# Reading a two-helix binder against a CBS domain protein

## The target and its site

The target is a CBS domain-containing protein from Gammaproteobacteria, and the sequence shown may be one domain of it. CBS domains usually come in pairs, and many bind adenosine-containing ligands.

Target sequence: MSISHIMTHRNKLVTTTADASLASLRDVFAKARFQHVPVTDASNRLVGIVSVKDYFRELSPVMDAATDPAVGLFIRSRKVLQVMVSPVITITEQTTVKQAAALLLQHNISCLPVVDEQKHLLGIVSWKDILRAALTKPAPANTPG

Starting design, a minibinder and the first current lead: SSSSSRRFREQMEEFNAAYDKLIRRLIRVVLAFFADDDDDSSSSSSRRRRERLRRELRELYRKIERVNSEMRDLLRRFFSR

Computed backbone of the complex, before any changes:
Amino acid sequence: MSISHIMTHRNKLVTTTADASLASLRDVFAKARFQHVPVTDASNRLVGIVSVKDYFRELSPVMDAATDPAVGLFIRSRKVLQVMVSPVITITEQTTVKQAAALLLQHNISCLPVVDEQKHLLGIVSWKDILRAALTKPAPANTPG
Amino acid sequence: SSSSSRRFREQMEEFNAAYDKLIRRLIRVVLAFFADDDDDSSSSSSRRRRERLRRELRELYRKIERVNSEMRDLLRRFFSR
Repeated sequence: MSISHIMTHRNKLVTTTADASLASLRDVFAKARFQHVPVTDASNRLVGIVSVKDYFRELSPVMDAATDPAVGLFIRSRKVLQVMVSPVITITEQTTVKQAAALLLQHNISCLPVVDEQKHLLGIVSWKDILRAALTKPAPANTPG
Repeated sequence: SSSSSRRFREQMEEFNAAYDKLIRRLIRVVLAFFADDDDDSSSSSSRRRRERLRRELRELYRKIERVNSEMRDLLRRFFSR
């Protein structure tokens, strides 16, 4: 059981860029079923990650102090760079599922981008992928991957 | 800020807290499941405990997906006003 077998592969991911507007994340989170969006550069290198949780943490002070039109202006003017988490805790295809699960718990996070040696994004392993692996594994002898 | 904006924020914060707690619990159960298989996976008591852990994982999955759905619905309502 390897990371590359369980991960959501890059070609199935929705990603964003650091210079994209915060308004673009609203549409992704409200209309798609993603809880996390990787942030990549033009060469597909991972530079950050944004969750629905991080998105709302940034909005909370503005929502207290501003009217609805001011919130709209705020999200149009802010960039993904200003809300993303960076550096990102990542794994490789050589990481085991058990190691990935331990990292999720250790860092209190729910997904891990998978990258190569040059930090190109290969995929994401989420809690769903780890759960699916645990439920479909018949009887692991459990060698480190 | 209006009372409707405060209610939305409080609901979202409650959902995020519930989500975080459920995720942590789910990951702990997965790690227990893998540790149990490393020890004695062939005994009937070990198999029975492993099946209980699988049931708990399925229940946690359903709870987490319900929280995710509620958060998505709340987001849609907030941004549609």

The binder lies across a mostly helical face of the target. One end of this site is a greasy patch around F29, Y55, F56 and M63. The other is a long strip running through A101, L104, L105, W127, L131 and A134. Charged residues, among them K53, D64, K98, K128 and K137, frame the greasy ground. The binder answers with two helices joined by a serine-rich loop.

Every structure and effect described here is what a computer model expects, not something measured, and real binding may differ.

## The greasy face of both helices

The first mutant combines F8R, I27V, L31I and L57A. It scores below the current lead, so the starting design stays. In that design, the binder's F8 sits on the target's F56 and M63, I27 on A101, L104 and L105, L31 on A101, and L57 on L131 and L135. The mutant's own pose is too uncertain to read its new contacts. A likely cost is that F8R brings a charge to a greasy patch, but four swaps came together and none can be singled out.

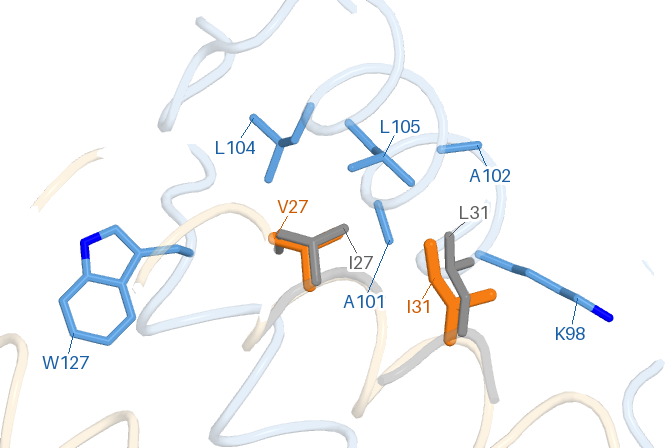
Close-up of I27V and L31I, laid onto the earlier design's pose near the target's A101, L104 and L105, with old side chains in gray, new ones in orange and the target's residues in blue. Each close-up shows one of several predicted models, with close polar atoms joined by dashes; the description keeps to bonds found in a majority of the models.

## The first half of helix 2

The next mutant carries one swap, R50I, near the start of helix 2. It ranks far better and becomes the current lead, carrying I50 forward. Neither the old arginine nor the new isoleucine holds a steady contact with the target. Elsewhere, the binder's R9 now packs against D64, F33 reaches K137, and D37 forms a salt bridge with K137. These shifts accompany the gain, but they don't show how a residue so far from the target produces it.

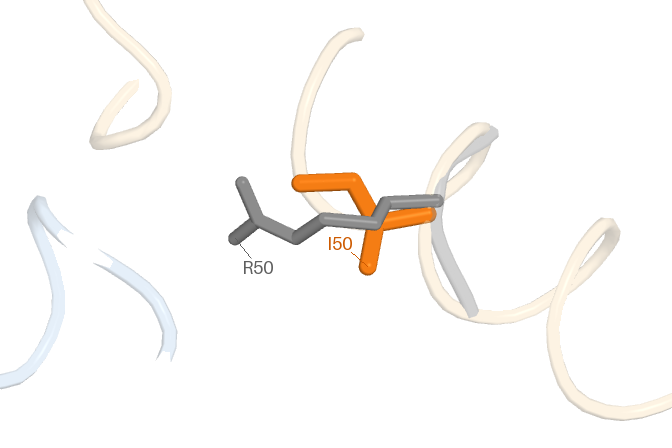
Close-up of R50I, where no target residue is close enough to be drawn.

R58H + Y61K comes next, further along the same helix. This mutant is predicted to strengthen binding, and both swaps are carried forward. H58 stays on the target's L135, as R58 did. Y61 covered W127, K128 and L131; K61 gives up K128 but keeps the other two. Lysine's long carbon chain can plausibly still cover greasy neighbors while its charged end points elsewhere. The two swaps' shares of the gain can't be separated.

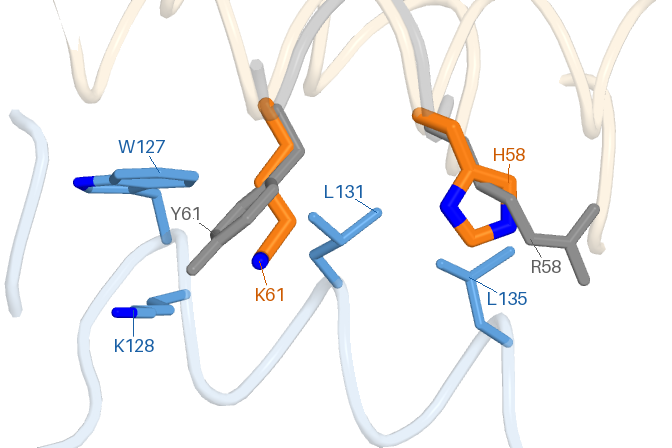
Close-up of R58H and Y61K beside the target's W127, K128, L131 and L135.

## The end of helix 2 and the F56 patch

F79L, alone, changes a residue near the end of helix 2. The mutant ranks worse, and F79 stays. In the current lead, the phenylalanine packs against the target's R26, Y55, L59 and I75. Leucine keeps only R26, to which its own backbone also hydrogen-bonds. The smaller, non-aromatic side chain probably leaves part of this patch uncovered.

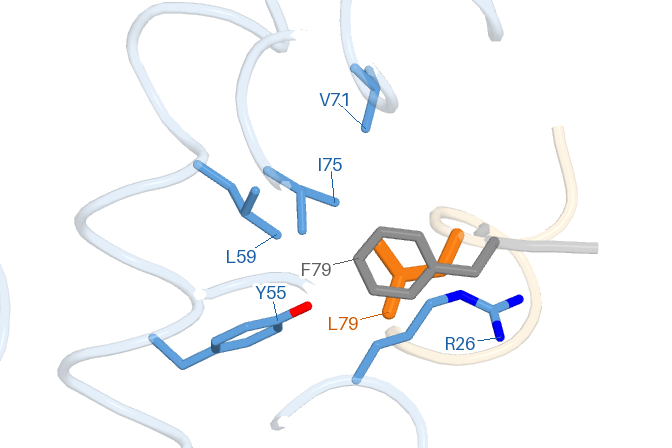
Close-up of F79L near the target's R26, Y55, L59 and I75.

E51R + F79L adds a second swap to the same leucine. It scores far below the current lead, which is unchanged. L79 behaves as it did alone, so the deeper drop comes with E51R. Yet E51 only grazes the target's P140, and R51 finds no steady partner. K61 also loses W127, and N68 loses Q35, but the contacts don't explain why a change at position 51 would matter so much.

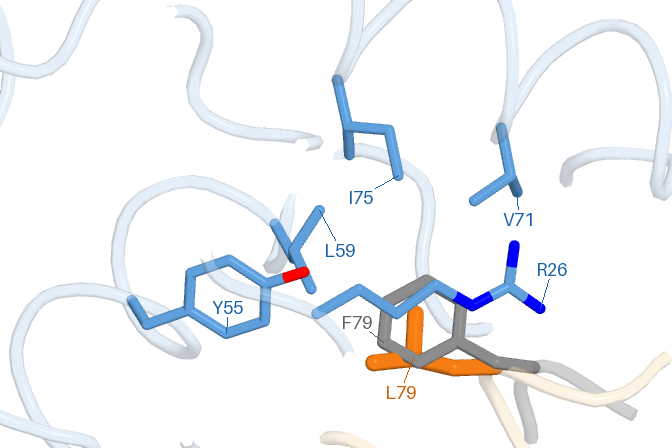
Close-up of F79L, here made together with E51R, near the target's R26, Y55, L59 and I75.

The next mutant joins S5F, D20A, L75Q and R76Q. It is predicted to boost binding, and all four swaps enter the current lead. S5 hydrogen-bonded to the backbone of the target's M63; F5 instead packs on S60 and M63. D20 gives up its salt bridge with K53, and A20 only brushes N108. L75 sat on F29, whereas Q75 hydrogen-bonds to Q35 and rests on V52. Q76 keeps R76's hydrogen bond to the backbone of A30. Meanwhile F8 and F78 both settle onto F56, and F79 onto F29. The added aromatic cover from F5 may help, though the gain belongs to the group.

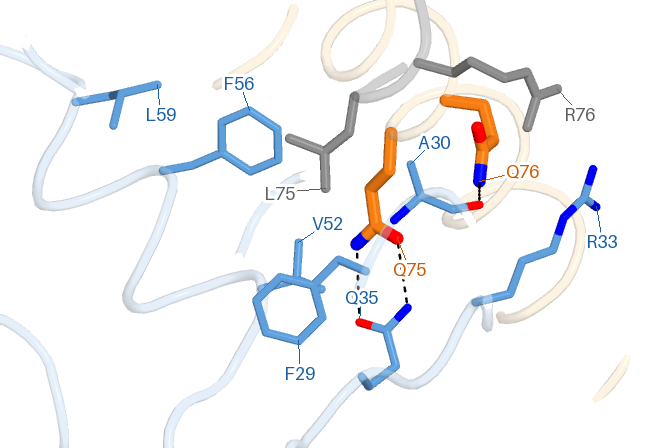
Close-up of L75Q and R76Q near the target's F29, A30, Q35 and V52.

## Helix 1 along the W127 to A134 strip

V30E + R81K changes the middle of helix 1 and the binder's last residue. It is predicted to be badly damaging, and neither swap is kept. In the current lead, V30 packs on the target's A134, and R81 forms a salt bridge with the target's D68. The mutant's pose is too uncertain to say what replaces them. Lysine keeps R81's positive charge, so the likelier problem is E30, a negative charge facing a greasy strip. That remains an inference, since the swaps were not tried apart.

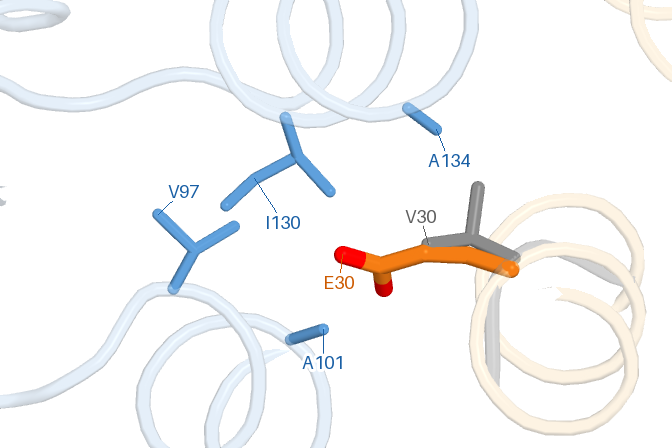
Close-up of V30E, laid onto the earlier design's pose near the target's V97, A101, I130 and A134.

S1L + Y19M + R24L makes three positions on helix 1 and its leading end greasier. The mutant ranks worse than the current lead, which stands. L1 gains a contact with the target's A66. Y19 had a hydrogen bond to W127; M19 has none and hardly meets that residue. R24 packed on L105 and hydrogen-bonded to N108, while L24 keeps only L105. Losing the polar link to W127 is one plausible cost, but the trio can't be pulled apart.

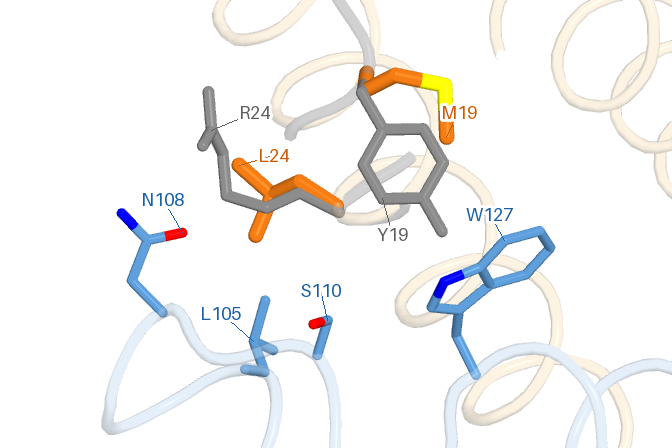
Close-up of Y19M and R24L near the target's L105, N108, S110 and W127.

## The connecting loop and the K137 edge

S42M, a single swap in the loop between the helices, scores level with the current lead and is not adopted. Serine has no steady contact with the target here, and neither does methionine. A residue that meets nothing can often change without much effect, and that seems to be the case here.

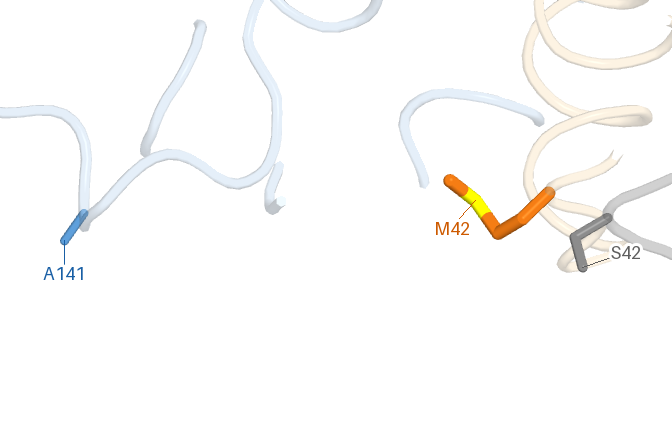
Close-up of S42M, with the target's A141 nearby.

L26H + V30A + D37E + R72E spreads four swaps over both helices. It is predicted to weaken binding greatly, and none is carried forward. H26 still packs on the target's W127 and L131 and adds I130. A30 scarcely reaches I130 or A134. E37 keeps the salt bridge with K137. R72 lies close to R33, like charge beside like, and yet the oppositely charged E72 merely packs there, with no salt bridge modelled. The thinner greasy cover at A30 may contribute, but the group hides each swap's share.

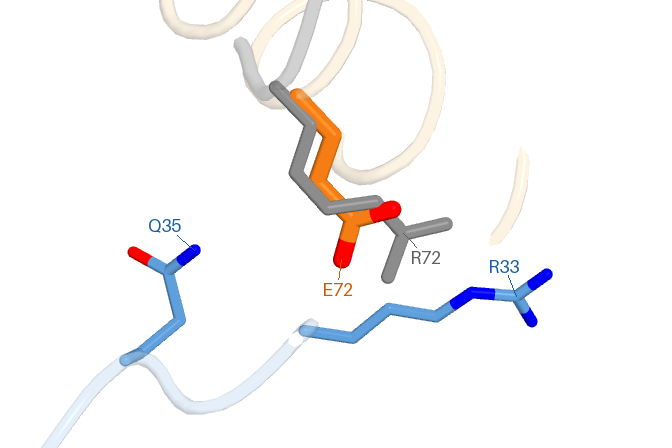
Close-up of R72E beside the target's R33 and Q35.

D37S tests the K137 edge alone. The mutant is predicted to be tolerated, with no clear change, and D37 remains. The aspartate's salt bridge with the target's K137 disappears, and S37 only grazes that lysine. The neighboring D38 now forms a salt bridge with K137, which may make up for the lost charge.

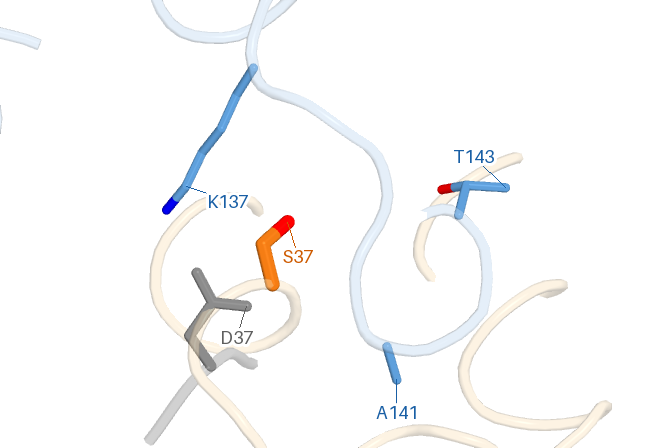
Close-up of D37S near the target's K137, A141 and T143.

## Helix 1 from A134 back to F56

V30M + K61L places a larger greasy side chain on each helix. It scores below the current lead, and both originals stay. M30 leaves the target's A134 for I130 and L131. L61 holds L131 and adds W127. R24 loses its contact with N108, hydrogen bond included. More greasy contact at both changed positions does not bring a better rank, and the contacts offer no clear reason.

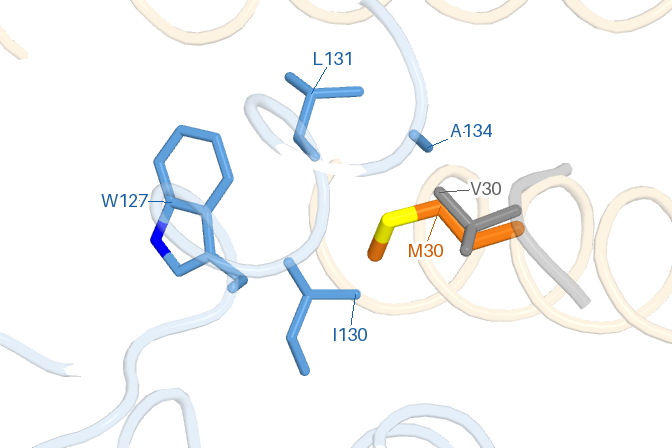
Close-up of V30M near the target's W127, I130, L131 and A134.

F8I is a single swap near the start of helix 1. It is predicted to diminish binding by a wide margin, so F8 is retained. The phenylalanine packs on the target's F56; isoleucine finds no steady partner, and the whole pose shifts. M12 moves onto F56, while I27 loses L104 and D38 loses its salt bridge with K98. Isoleucine is greasy too, so what seems to be missed is the size and aromatic ring of F8.

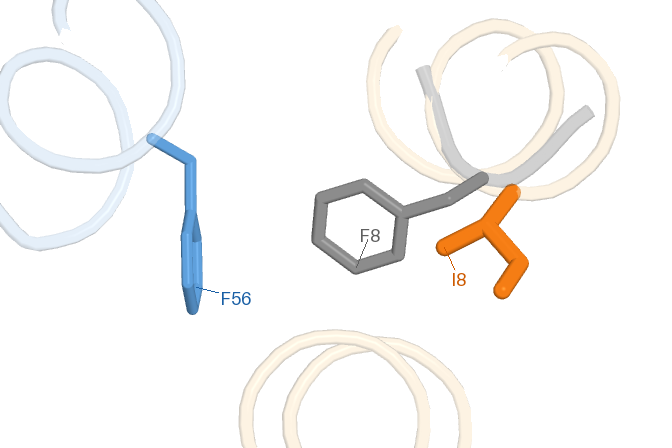
Close-up of F8I beside the target's F56.

N16Q + I27Y + I64L follows, with two swaps on helix 1 and one on helix 2. The mutant ranks worse, and the current lead holds. Q16 brushes the target's K53 just as N16 did, and L64 stays on W127 like I64. The visible change is at position 27: Y27 drops A101, keeps L104, adds L105 and W127, and hydrogen-bonds to the backbone of I109. V30 also loses A134. Tyrosine's bulk may suit this spot less well despite the extra contacts, though the other swaps could share the blame.

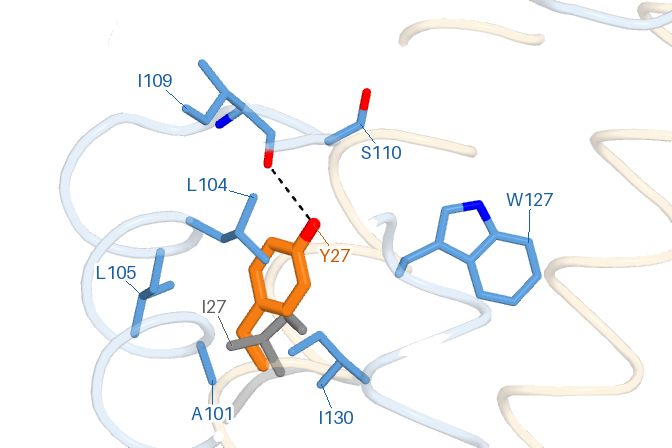
Close-up of I27Y near the target's A101, L104, L105, I109 and W127.

## The K137 edge and the F56 patch again

S1R + R9A + D37Y + K61M changes two charged positions at once, along with two others. Its rank is about that of the current lead, and nothing is carried forward. R1 finds no steady partner. A9 loses R9's salt bridge with the target's D64. Y37 trades its salt bridge with K137 for packing on K137, P138 and P140 and a hydrogen bond to the backbone of P138. M61 keeps K61's contact with L131. New packing at Y37 may offset the lost charge pairs, but opposing effects could also be canceling out unseen.

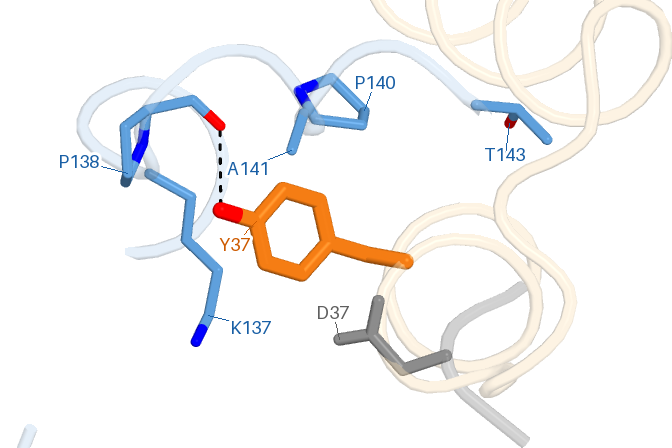
Close-up of D37Y near the target's K137, P138 and P140.

F79L now returns by itself in a changed setting. This time it scores about the same as the current lead, and F79 stays. Here the phenylalanine touches the target's R26, F29, A30, V52, Y55 and F56, and leucine gives up only V52. With so much of the greasy contact preserved, the smaller side chain probably costs little. The same swap can thus fare differently once its surroundings have changed.

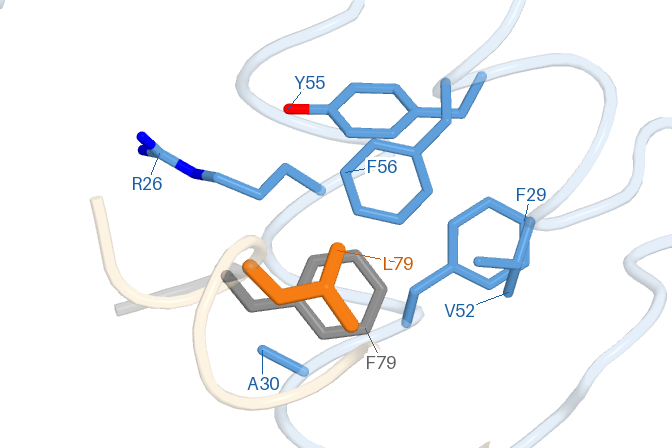
Close-up of F79L near the target's R26, F29, A30, V52, Y55 and F56.

I23L + I27L + F79L combines that leucine with two more on helix 1. The mutant is predicted to be advantageous, and all three swaps join the lead. L23 stays on the target's W127 and adds S110. L27 keeps A101 and L104 and adds L105. L79 still covers F29, A30, Y55 and F56. R24 loses N108 and L26 loses L131, so the gain is not simply a matter of more contacts everywhere. Because F79L alone changed little in this same lead, the improvement probably depends on L23, L27 or both, whose slightly different shape may fit the strip better.

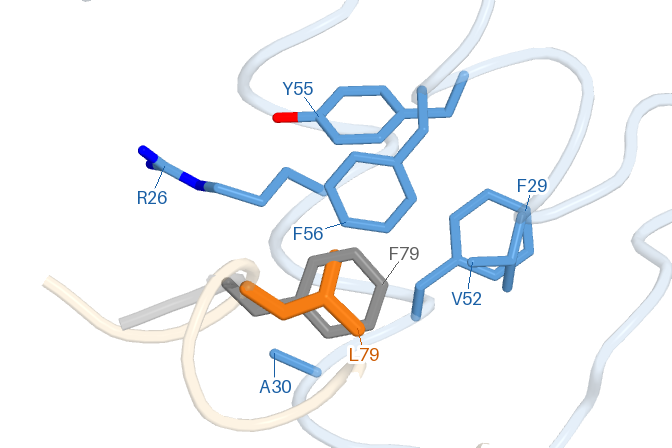
Close-up of F79L, here made together with I23L and I27L, near the target's F29, A30, Y55 and F56.

This mutant is the best design overall. It differs from the start by S5F, D20A, I23L, I27L, R50I, R58H, Y61K, L75Q, R76Q and F79L, and is predicted to bind far better.

Best design: SSSSFRRFREQMEEFNAAYAKLLRRLLRVVLAFFADDDDDSSSSSSRRRIERLRRELHELKRKIERVNSEMRDLQQRFLSR

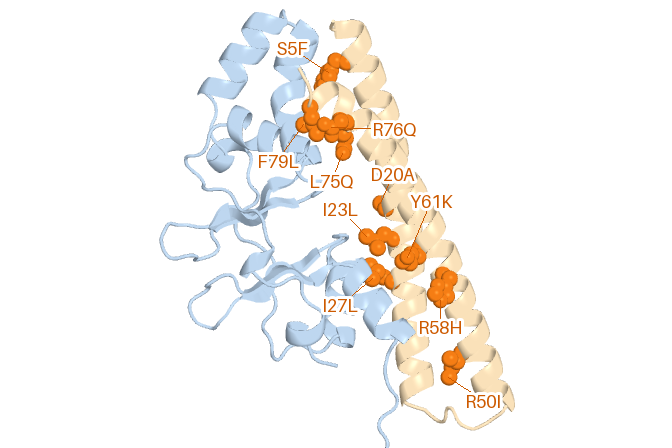
The whole complex, with the target in pale blue, the binder in pale orange and the side chains that differ from the start as orange spheres.

## What this target wants from a binder

The predictions favor, above all, an aromatic side chain at binder position 8, against the target's F56. F8I alone does great harm, and F8R appears in a losing group. Phenylalanine at position 5 belongs to a winning group, so its support is less direct. Position 79 needs greasy cover for F29, Y55 and F56, but whether leucine can replace phenylalanine depends on the rest of the design.

Along the strip from A101 to A134, the predictions favor medium-sized greasy residues. Leucines at 23 and 27 arrive in a winning group, while valine and tyrosine at 27 appear in losing ones. At position 30, valine outlasts glutamate, alanine and methionine, though always in mixed company; a buried charge there looks the riskiest. Position 61 suits a long side chain that can lie on L131, and lysine does this well.

Polar residues have a place at the rim. Y19 can hydrogen-bond to W127, and Q75 and Q76 to Q35 and the backbone of A30. Single salt bridges look less critical: D37S is tolerated, and the loss of D20's bridge to K53 comes within a winning group. Glutamate at 72 is best treated with caution, despite the nearby R33, because its only test is in a group that fares badly.

Finally, contacts are not the whole account. R50I brings a large predicted gain without touching the target, so positions away from the interface deserve testing too, preferably one at a time.